# Reshaping a minibinder for an AIG2 family protein

Our target is an AIG2 family protein from Cyanobacteriota: MSFPVRQAAQHPADAMFYYFAYGSCMCPVDLKRSLGEKTHIYVIGPAQLKGYRLGFYSYSALRHSGVLDIIKDKSGVVEGVLYQLPWRLSAHLDEREGVLQNWYRQEIISVSSSDRLYQNVRTYVVVDKLTEELAPNDWYFNVVLRGAVTCGLTEQYCWNLFNHMHQLQQRYTHNQILRSA

We start from this 65-residue minibinder: MEEKEEQVERAIEILERAKDDFNEDYREDAEDYENDDWKELLKEEYKRFLKVLKRFIERFLAKLE

The predicted pose of the binder on its target:
């Protein structure tokens, strides 16, 4: 064949990329809602990102919630879900993360999963980070907890994540009580 | 009356609500997944979630002892 039926030079039909999720996209059902197709088949498994820590350093108007971010931290480890997605979903994922609005930006990282190192993995980080964390709402809380547990993050990490989110919510309620006294 | 007891009770209420919210989401998600294989996957995810939440509740209850 002297030329392909499609323009393979732009994007091969079967091109794939790695994506690491540490927030609501750890839940394949939530990712399905954003991408418009089922995503369970793209899950590789739980993965670890060394040199970062979690924090709630952004607000999502779409979700009416504080949302997760990661920050470089030499002693930190973030657990999350590793996907291998077809290239055709790349722009939809960017759109979900608000890349054109500078909400999140792509960052290329390396993660480990099942004793294998994956390089050139895409993740998303908040561009303009808040100086103090903003608590998630109940919906975001539950989606993140669901994703973390069902996709097989360690139970200790899930416990720490639950308490992190719970403590943020309690801090807001406590501060409102003290201010109204 | 102890602040510790109130904090434990609030944590348990949040976990019970997370269980109820997941159950509502599971029912909606199952309707979107007409394939039996996908329904079984969602069912196993829900069972796994319940087991972890039960252990979290037990950990909070143990703090009252």

Every structure here is computed, and every effect on binding is a prediction from scoring the modelled interface, not a measurement.

## Arg10Phe, Ile14Tyr, Ala18Leu, Phe56Ser

Our first variant combines Arg10Phe, Ile14Tyr, Ala18Leu and Phe56Ser, and by the score it is far inferior to the starting design, our template. It cannot be placed reliably on the target. In the template, Ile14 on helix 1 and Phe56 on helix 2 both rest against the target's Phe162. Serine gives up a large nonpolar surface and tyrosine may crowd its neighbours, but we cannot separate these effects.

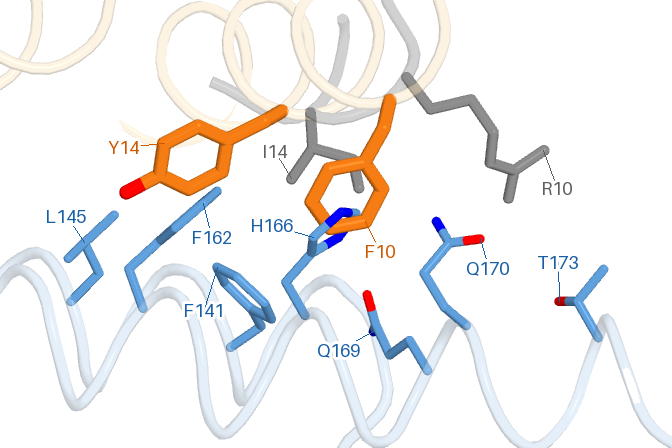
Ile14Tyr and Arg10Phe overlaid on the template's pose near target Phe141, Phe162 and His166, with old side chains gray, new ones orange and target residues blue. These views use one predicted model apiece and draw its polar contacts as dashes; the discussion ignores those that don't recur across predictions.

## Ala18Phe, Asp29Ala, Glu45Asn, Phe49Leu

With Ala18Phe, Asp29Ala, Glu45Asn and Phe49Leu, the variant scores as far inferior. Phe18 reaches the target's Asn142 and Leu145, which alanine only grazed. But Ala29 forfeits salt bridges to target Arg33 and Arg146, Asn45 drops the hydrogen bond to His40, and Leu49 keeps Val149 while losing Leu145 and Arg146. The losses presumably outweigh the gain.

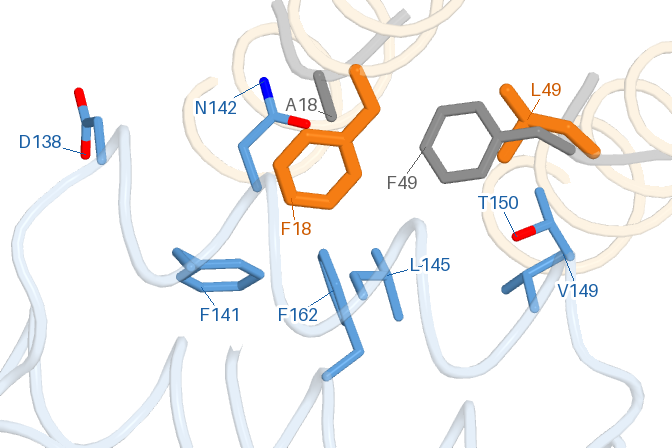
Ala18Phe and Phe49Leu beside target Asn142, Leu145 and Val149.

## Asp32Tyr, Tyr33Glu, Arg48Asn, Phe60Tyr

Next come Asp32Tyr, Tyr33Glu, Arg48Asn and Phe60Tyr, which score about level with the template, so we keep it. The salt bridge to target Lys32 goes, as does Arg48's hold on target Thr150. In exchange, Glu33 pairs with target Lys38, and Tyr60 keeps its ring against target Trp159 and Phe162 while hydrogen bonding to Asn163. These trades may simply cancel.

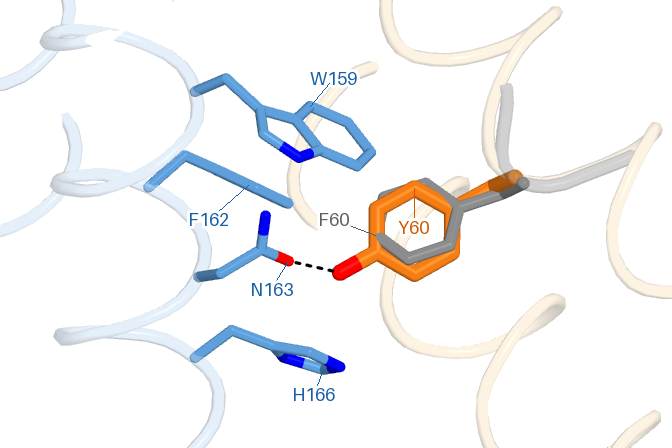
Phe60Tyr with target Trp159, Phe162 and Asn163.

## Leu42Met, Leu53Glu

Leu42Met and Leu53Glu together are far inferior by the score. Both leucines sit on helix 2 and hardly meet the target, so their own contacts explain little. Elsewhere, the binder's Ala11 and Ile14 lose target His166. Perhaps a charge at position 53, close to target Leu145, disturbs how the helices sit.

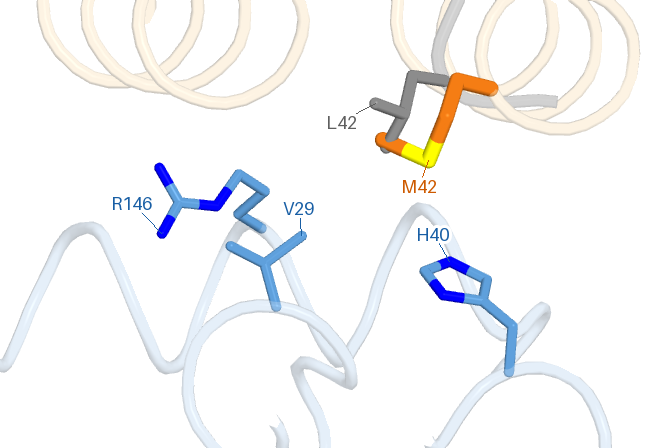
Leu42Met near target Val29, His40 and Arg146.

## Leu42Val, Val52Ile, Phe56Trp, Arg59Ser

The score rates Leu42Val, Val52Ile, Phe56Trp and Arg59Ser far inferior, and no dependable complex emerges. In the template, Val52 meets target Val149, Phe56 lies against Cys158, Trp159 and Phe162, and Arg59 rests on Trp159. Larger side chains at 52 and 56 may not fit, and serine is probably too short to replace arginine's packing.

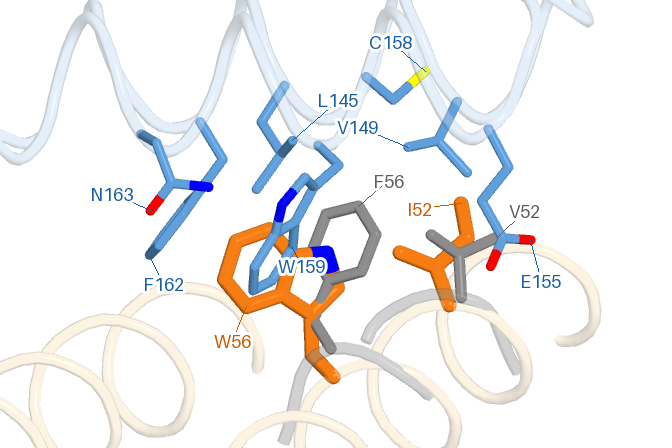
Phe56Trp and Val52Ile overlaid on the template's pose by target Val149, Cys158, Trp159 and Phe162.

## Gln7Phe, Phe22Leu, Leu41Lys, Phe56Tyr

Now we try Gln7Phe, Phe22Leu, Leu41Lys and Phe56Tyr: far inferior by the score, with the binder's position unresolved. The template's Phe22 leans on target Arg146 and Thr150, and its Leu41 on His40. Serine, tryptophan and tyrosine at binder position 56 have now all accompanied this result. That suggests a snug nonpolar site, although other changes came along each time.

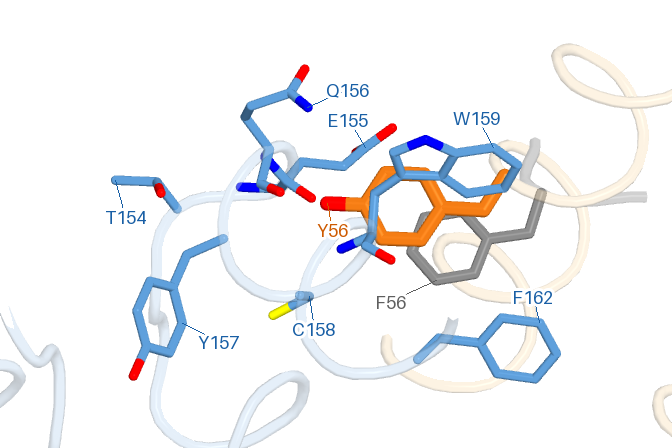
Phe56Tyr overlaid on the template's pose near target Cys158, Trp159 and Phe162.

## Ile14Tyr, Asp25Tyr, Glu45Tyr, Phe60Arg

A variant carrying Ile14Tyr, Asp25Tyr, Glu45Tyr and Phe60Arg proves far inferior by the score, again without a trustworthy placement. It removes the acids that engage target Arg146 and His40, and puts a charge where Phe60 meets target Trp159 and Phe162. Tyrosine may also be too bulky for position 14.

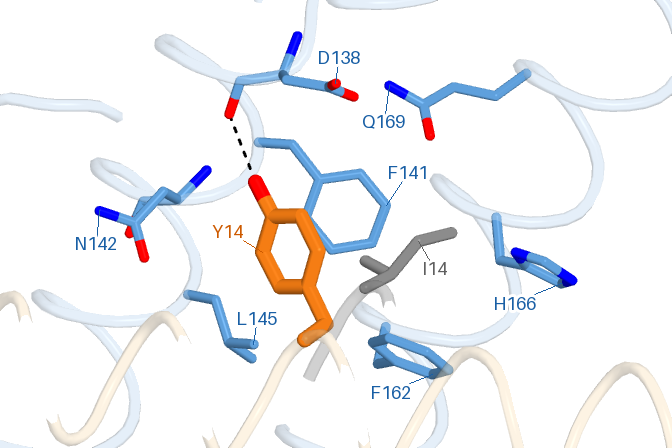
Ile14Tyr among target Phe141, Phe162 and His166.

## Ile14Thr, Ala18Phe

Ile14Thr with Ala18Phe is far superior by the score, and this becomes our template. Thr14 lets go of target His166 but keeps Phe141 and Phe162. One helical turn along, Phe18 packs against target Phe141 and Asn142, where alanine offered little. The backbone of binder Ala11 also gains a hydrogen bond to His166.

The smaller residue may make room for the larger one. Remember, though, that Phe18 has already appeared in an inferior variant, and neither change is tested alone.

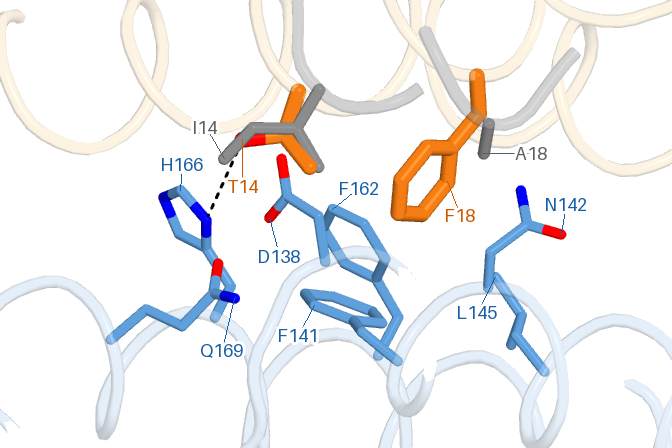
Ile14Thr and Ala18Phe facing target Phe141, Asn142, Leu145 and Phe162.

## Gln7Asn, Asp29Ala, Glu45Asp, Phe49Leu

Against this new template, Gln7Asn, Asp29Ala, Glu45Asp and Phe49Leu score as far inferior. Ala29 again abandons target Val29, Arg33 and Arg146, and Asp45 loses the bond to His40. Leu49 only brushes target Val149, where phenylalanine spanned Leu145, Arg146 and Val149. The pairing of Ala29 and Leu49 now looks costly on both templates.

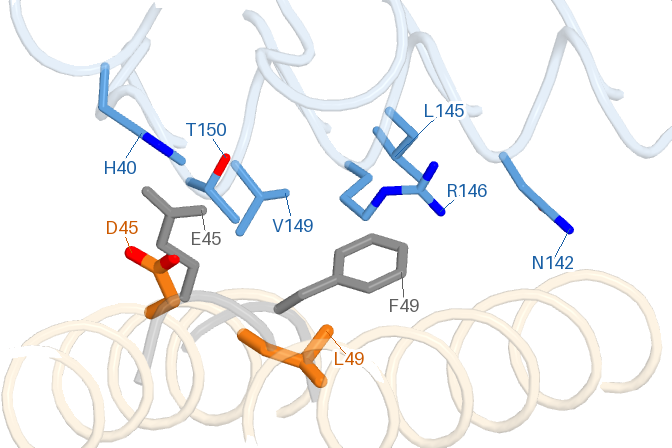
Phe49Leu and Glu45Asp near target His40, Leu145, Val149 and Thr150.

## Ala11Val, Leu41Asp, Arg59Tyr, Lys63Val

Combining Ala11Val, Leu41Asp, Arg59Tyr and Lys63Val gives a far inferior score. Val11 still touches target Phe162 and His166, but its backbone hydrogen bond is gone and binder Thr14 loses its packing, as if the branched side chain props the helix away. Asp41 leaves target His40, Tyr59 loses a hydrogen bond to Gln156, and Val63 no longer reaches Trp159.

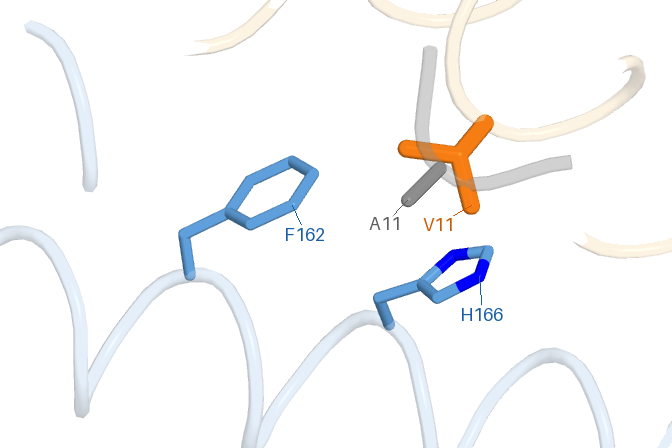
Ala11Val against target Phe162 and His166.

## Arg17His, Asp29Met

Take Arg17His and Asp29Met, and the result is far inferior by the score. Both remove a charge that complements the target. His17 scarcely reaches target Asp138, with which arginine formed a salt bridge, and neutral Met29 cannot pair with target Arg33 or Arg146. Either loss could be responsible.

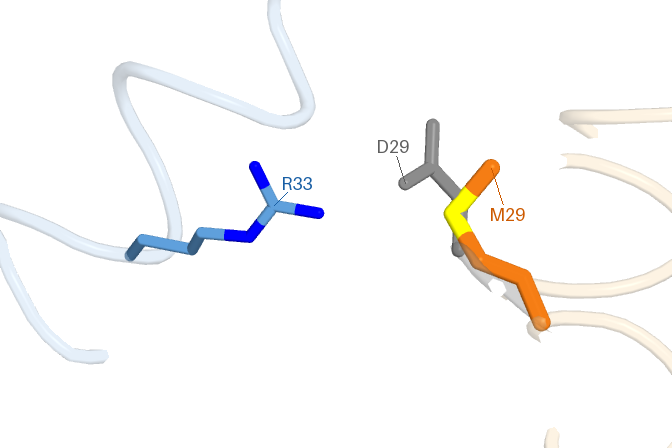
Asp29Met by target Arg33, with the template laid onto the variant's pose.

## Gln7Leu, Leu41Met, Leu42Val, Arg59Gln

For Gln7Leu, Leu41Met, Leu42Val and Arg59Gln, the score is far inferior to the template's. Leu7 picks up target Trp159, Phe162 and His166, but the binder shifts: its Ala11 leaves His166 and its Leu15 leaves Phe162. Contacts at binder positions 41, 42 and 59 also thin out. A new hydrophobic contact can evidently come at the expense of established ones.

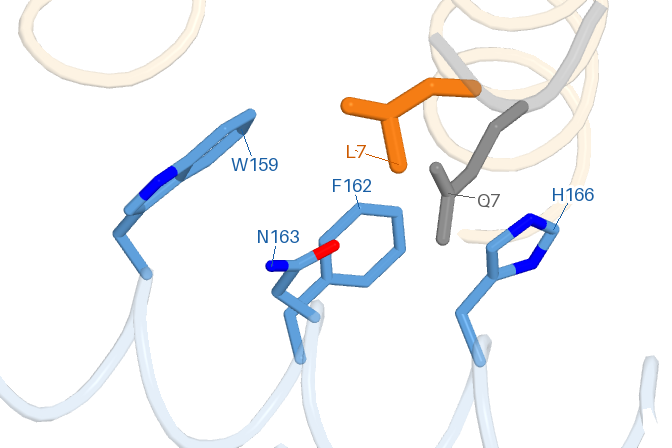
Gln7Leu near target Trp159, Phe162 and His166, with the template laid onto the variant's pose.

## Asp29Ala, Tyr33Leu

The pair Asp29Ala and Tyr33Leu is plainly inferior by the score. Neither new residue holds a stable contact. The aspartate's salt bridges vanish, along with the tyrosine's packing against target Val29, Lys32 and Lys38. This end of helix 1 faces a basic patch, which an acid and a broad ring seem to suit better.

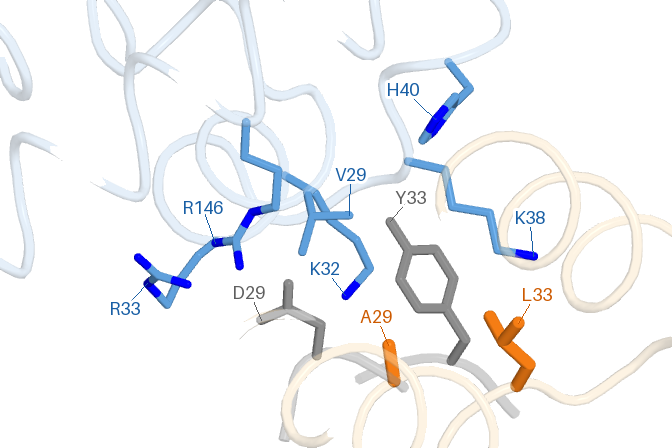
Tyr33Leu and Asp29Ala opposite target Val29, Lys32, Arg33 and Lys38.

## Ala11Val, Phe18His, Asp32Glu, Phe60Tyr

Here we make Ala11Val, Phe18His, Asp32Glu and Phe60Tyr, and the score judges the variant far inferior. His18 keeps its packing and adds hydrogen bonds to target Asn142, while Glu32 forms a salt bridge with target Lys32 instead of Arg33. Tyr60 bonds to target Asn163 but loses Phe162, and Val11 again lacks the backbone bond to His166. The added hydrogen bonds apparently do not compensate.

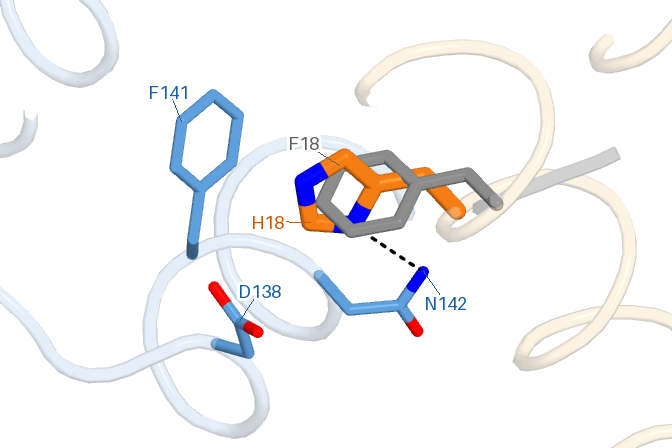
Phe18His beside target Asp138, Phe141 and Asn142.

## Gln7Glu, Phe18Trp

Gln7Glu plus Phe18Trp ties, roughly, with the template, which we retain. Trp18 extends to target Leu145 and Val149 and hydrogen bonds to Asn142, while Glu7 makes no lasting contact. Binder Ala11, however, loses target Phe162 and its backbone bond to His166. The larger ring seems to fit, with no net predicted benefit in this pairing.

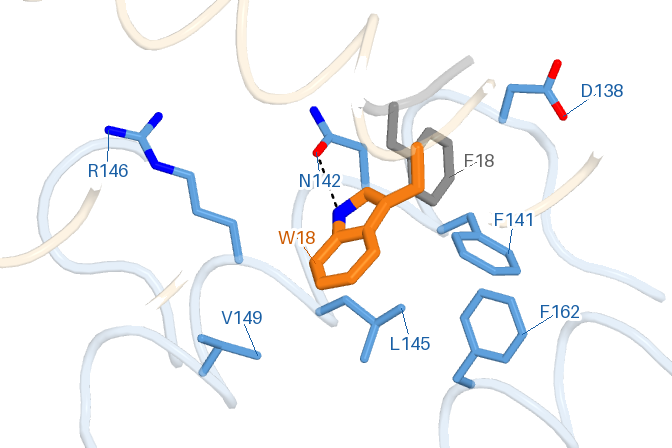
Phe18Trp among target Phe141, Asn142, Leu145 and Val149.

## Phe22Asn, Glu31Arg, Glu45Asp, Arg48Leu

By the score, Phe22Asn, Glu31Arg, Glu45Asp and Arg48Leu are clearly superior, and we carry all four into the template. Positions 22 and 31 have no stable target contact before or after. Asp45 keeps target Thr150 but loses His40. Leu48 trades a hydrogen bond to the Thr150 backbone for packing on target Val149, a natural nonpolar match.

Elsewhere, binder Phe18 adds target Leu145, and binder Asp25 engages Asn142 and Arg146 as Asp29 releases that arginine. Better packing may explain the gain, but no single change can claim it.

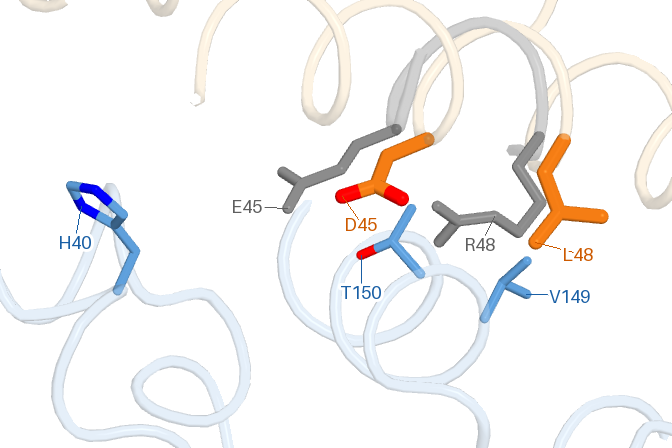
Glu45Asp and Arg48Leu near target His40, Val149 and Thr150.

## Gln7Ala, Phe18Lys, Asp36Gln, Arg59Ile

Introducing Gln7Ala, Phe18Lys, Asp36Gln and Arg59Ile leaves us far inferior by the score, with no credible docking. Lysine brings a charge where Phe18 covers target Phe141, Asn142 and Leu145, a likely mismatch. We also remove the acid of Asp36, in the binder's loop, which pairs with target Lys38, and the arginine lying on target Trp159.

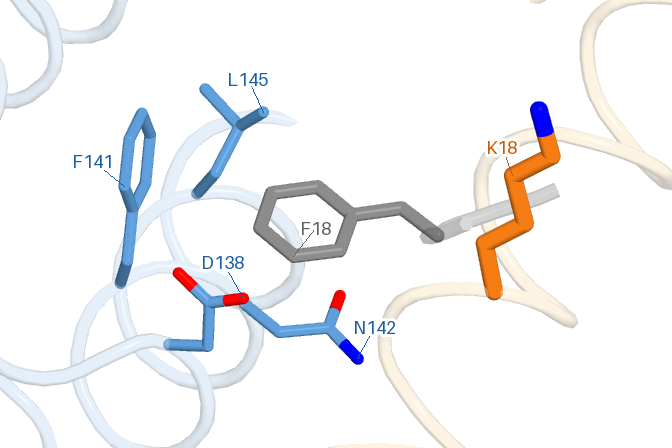
Phe18Lys overlaid on the template's pose by target Phe141, Asn142 and Leu145.

## Arg10Tyr, Arg17Gln, Phe49Tyr, Phe60Ile

Arg10Tyr, Arg17Gln, Phe49Tyr and Phe60Ile yield a far inferior score, and the placement is uncertain. In the template, Arg10 touches target Gln170 and Arg17 pairs with Asp138. Glutamine cannot form that salt bridge, Tyr49 may push a hydroxyl toward target Leu145 and Val149, and Ile60 has no ring to offer Trp159 and Phe162. Any of these could contribute.

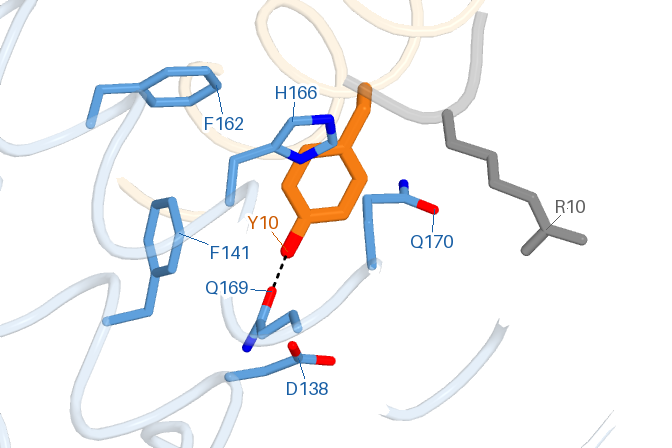
Arg10Tyr near target Phe141, His166, Gln169 and Gln170.

## What the predictions favor

Our best design carries Ile14Thr, Ala18Phe, Phe22Asn, Glu31Arg, Glu45Asp and Arg48Leu. It is far superior to the start by the score, and its interface is predicted with confidence: MEEKEEQVERAIETLERFKDDNNEDYREDARDYENDDWKELLKEDYKLFLKVLKRFIERFLAKLE

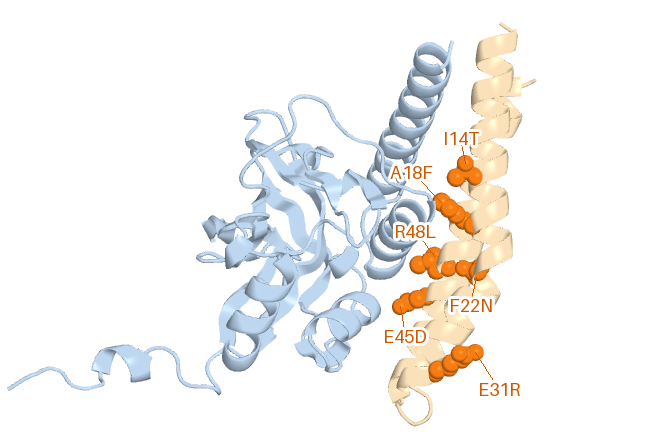
The final complex, with the target pale blue, the binder pale orange and side chains that differ from the start as orange spheres.

So what does this target want? Because the changes came in groups, these are inferences. The predictions favor nonpolar cover of the target's Phe141, Leu145, Val149, Trp159 and Phe162. On binder helix 1, that means a small Ala11, a compact Thr14, Leu15, and an aromatic ring at 18, either phenylalanine or perhaps tryptophan. On helix 2, it means Leu48 and Val52 against target Val149, with phenylalanines at 49, 56 and 60 and Arg59 along target Trp159.

Around this core, they favor complementary charges. Binder Arg17 meets target Asp138, and binder Arg55 meets Glu155. The binder's aspartates at 25, 29, 32 and 36 face the target's Arg146, Arg33, Lys32 and Lys38, respectively. Of these, Asp29 has the most support, since every variant replacing it is inferior.

The predictions argue against extra bulk at binder positions 11 and 14, charges at 18, 53 or 60, and replacing Phe49, Phe56 or Arg59. A new contact appears worthwhile only if the rest of the interface stays well seated.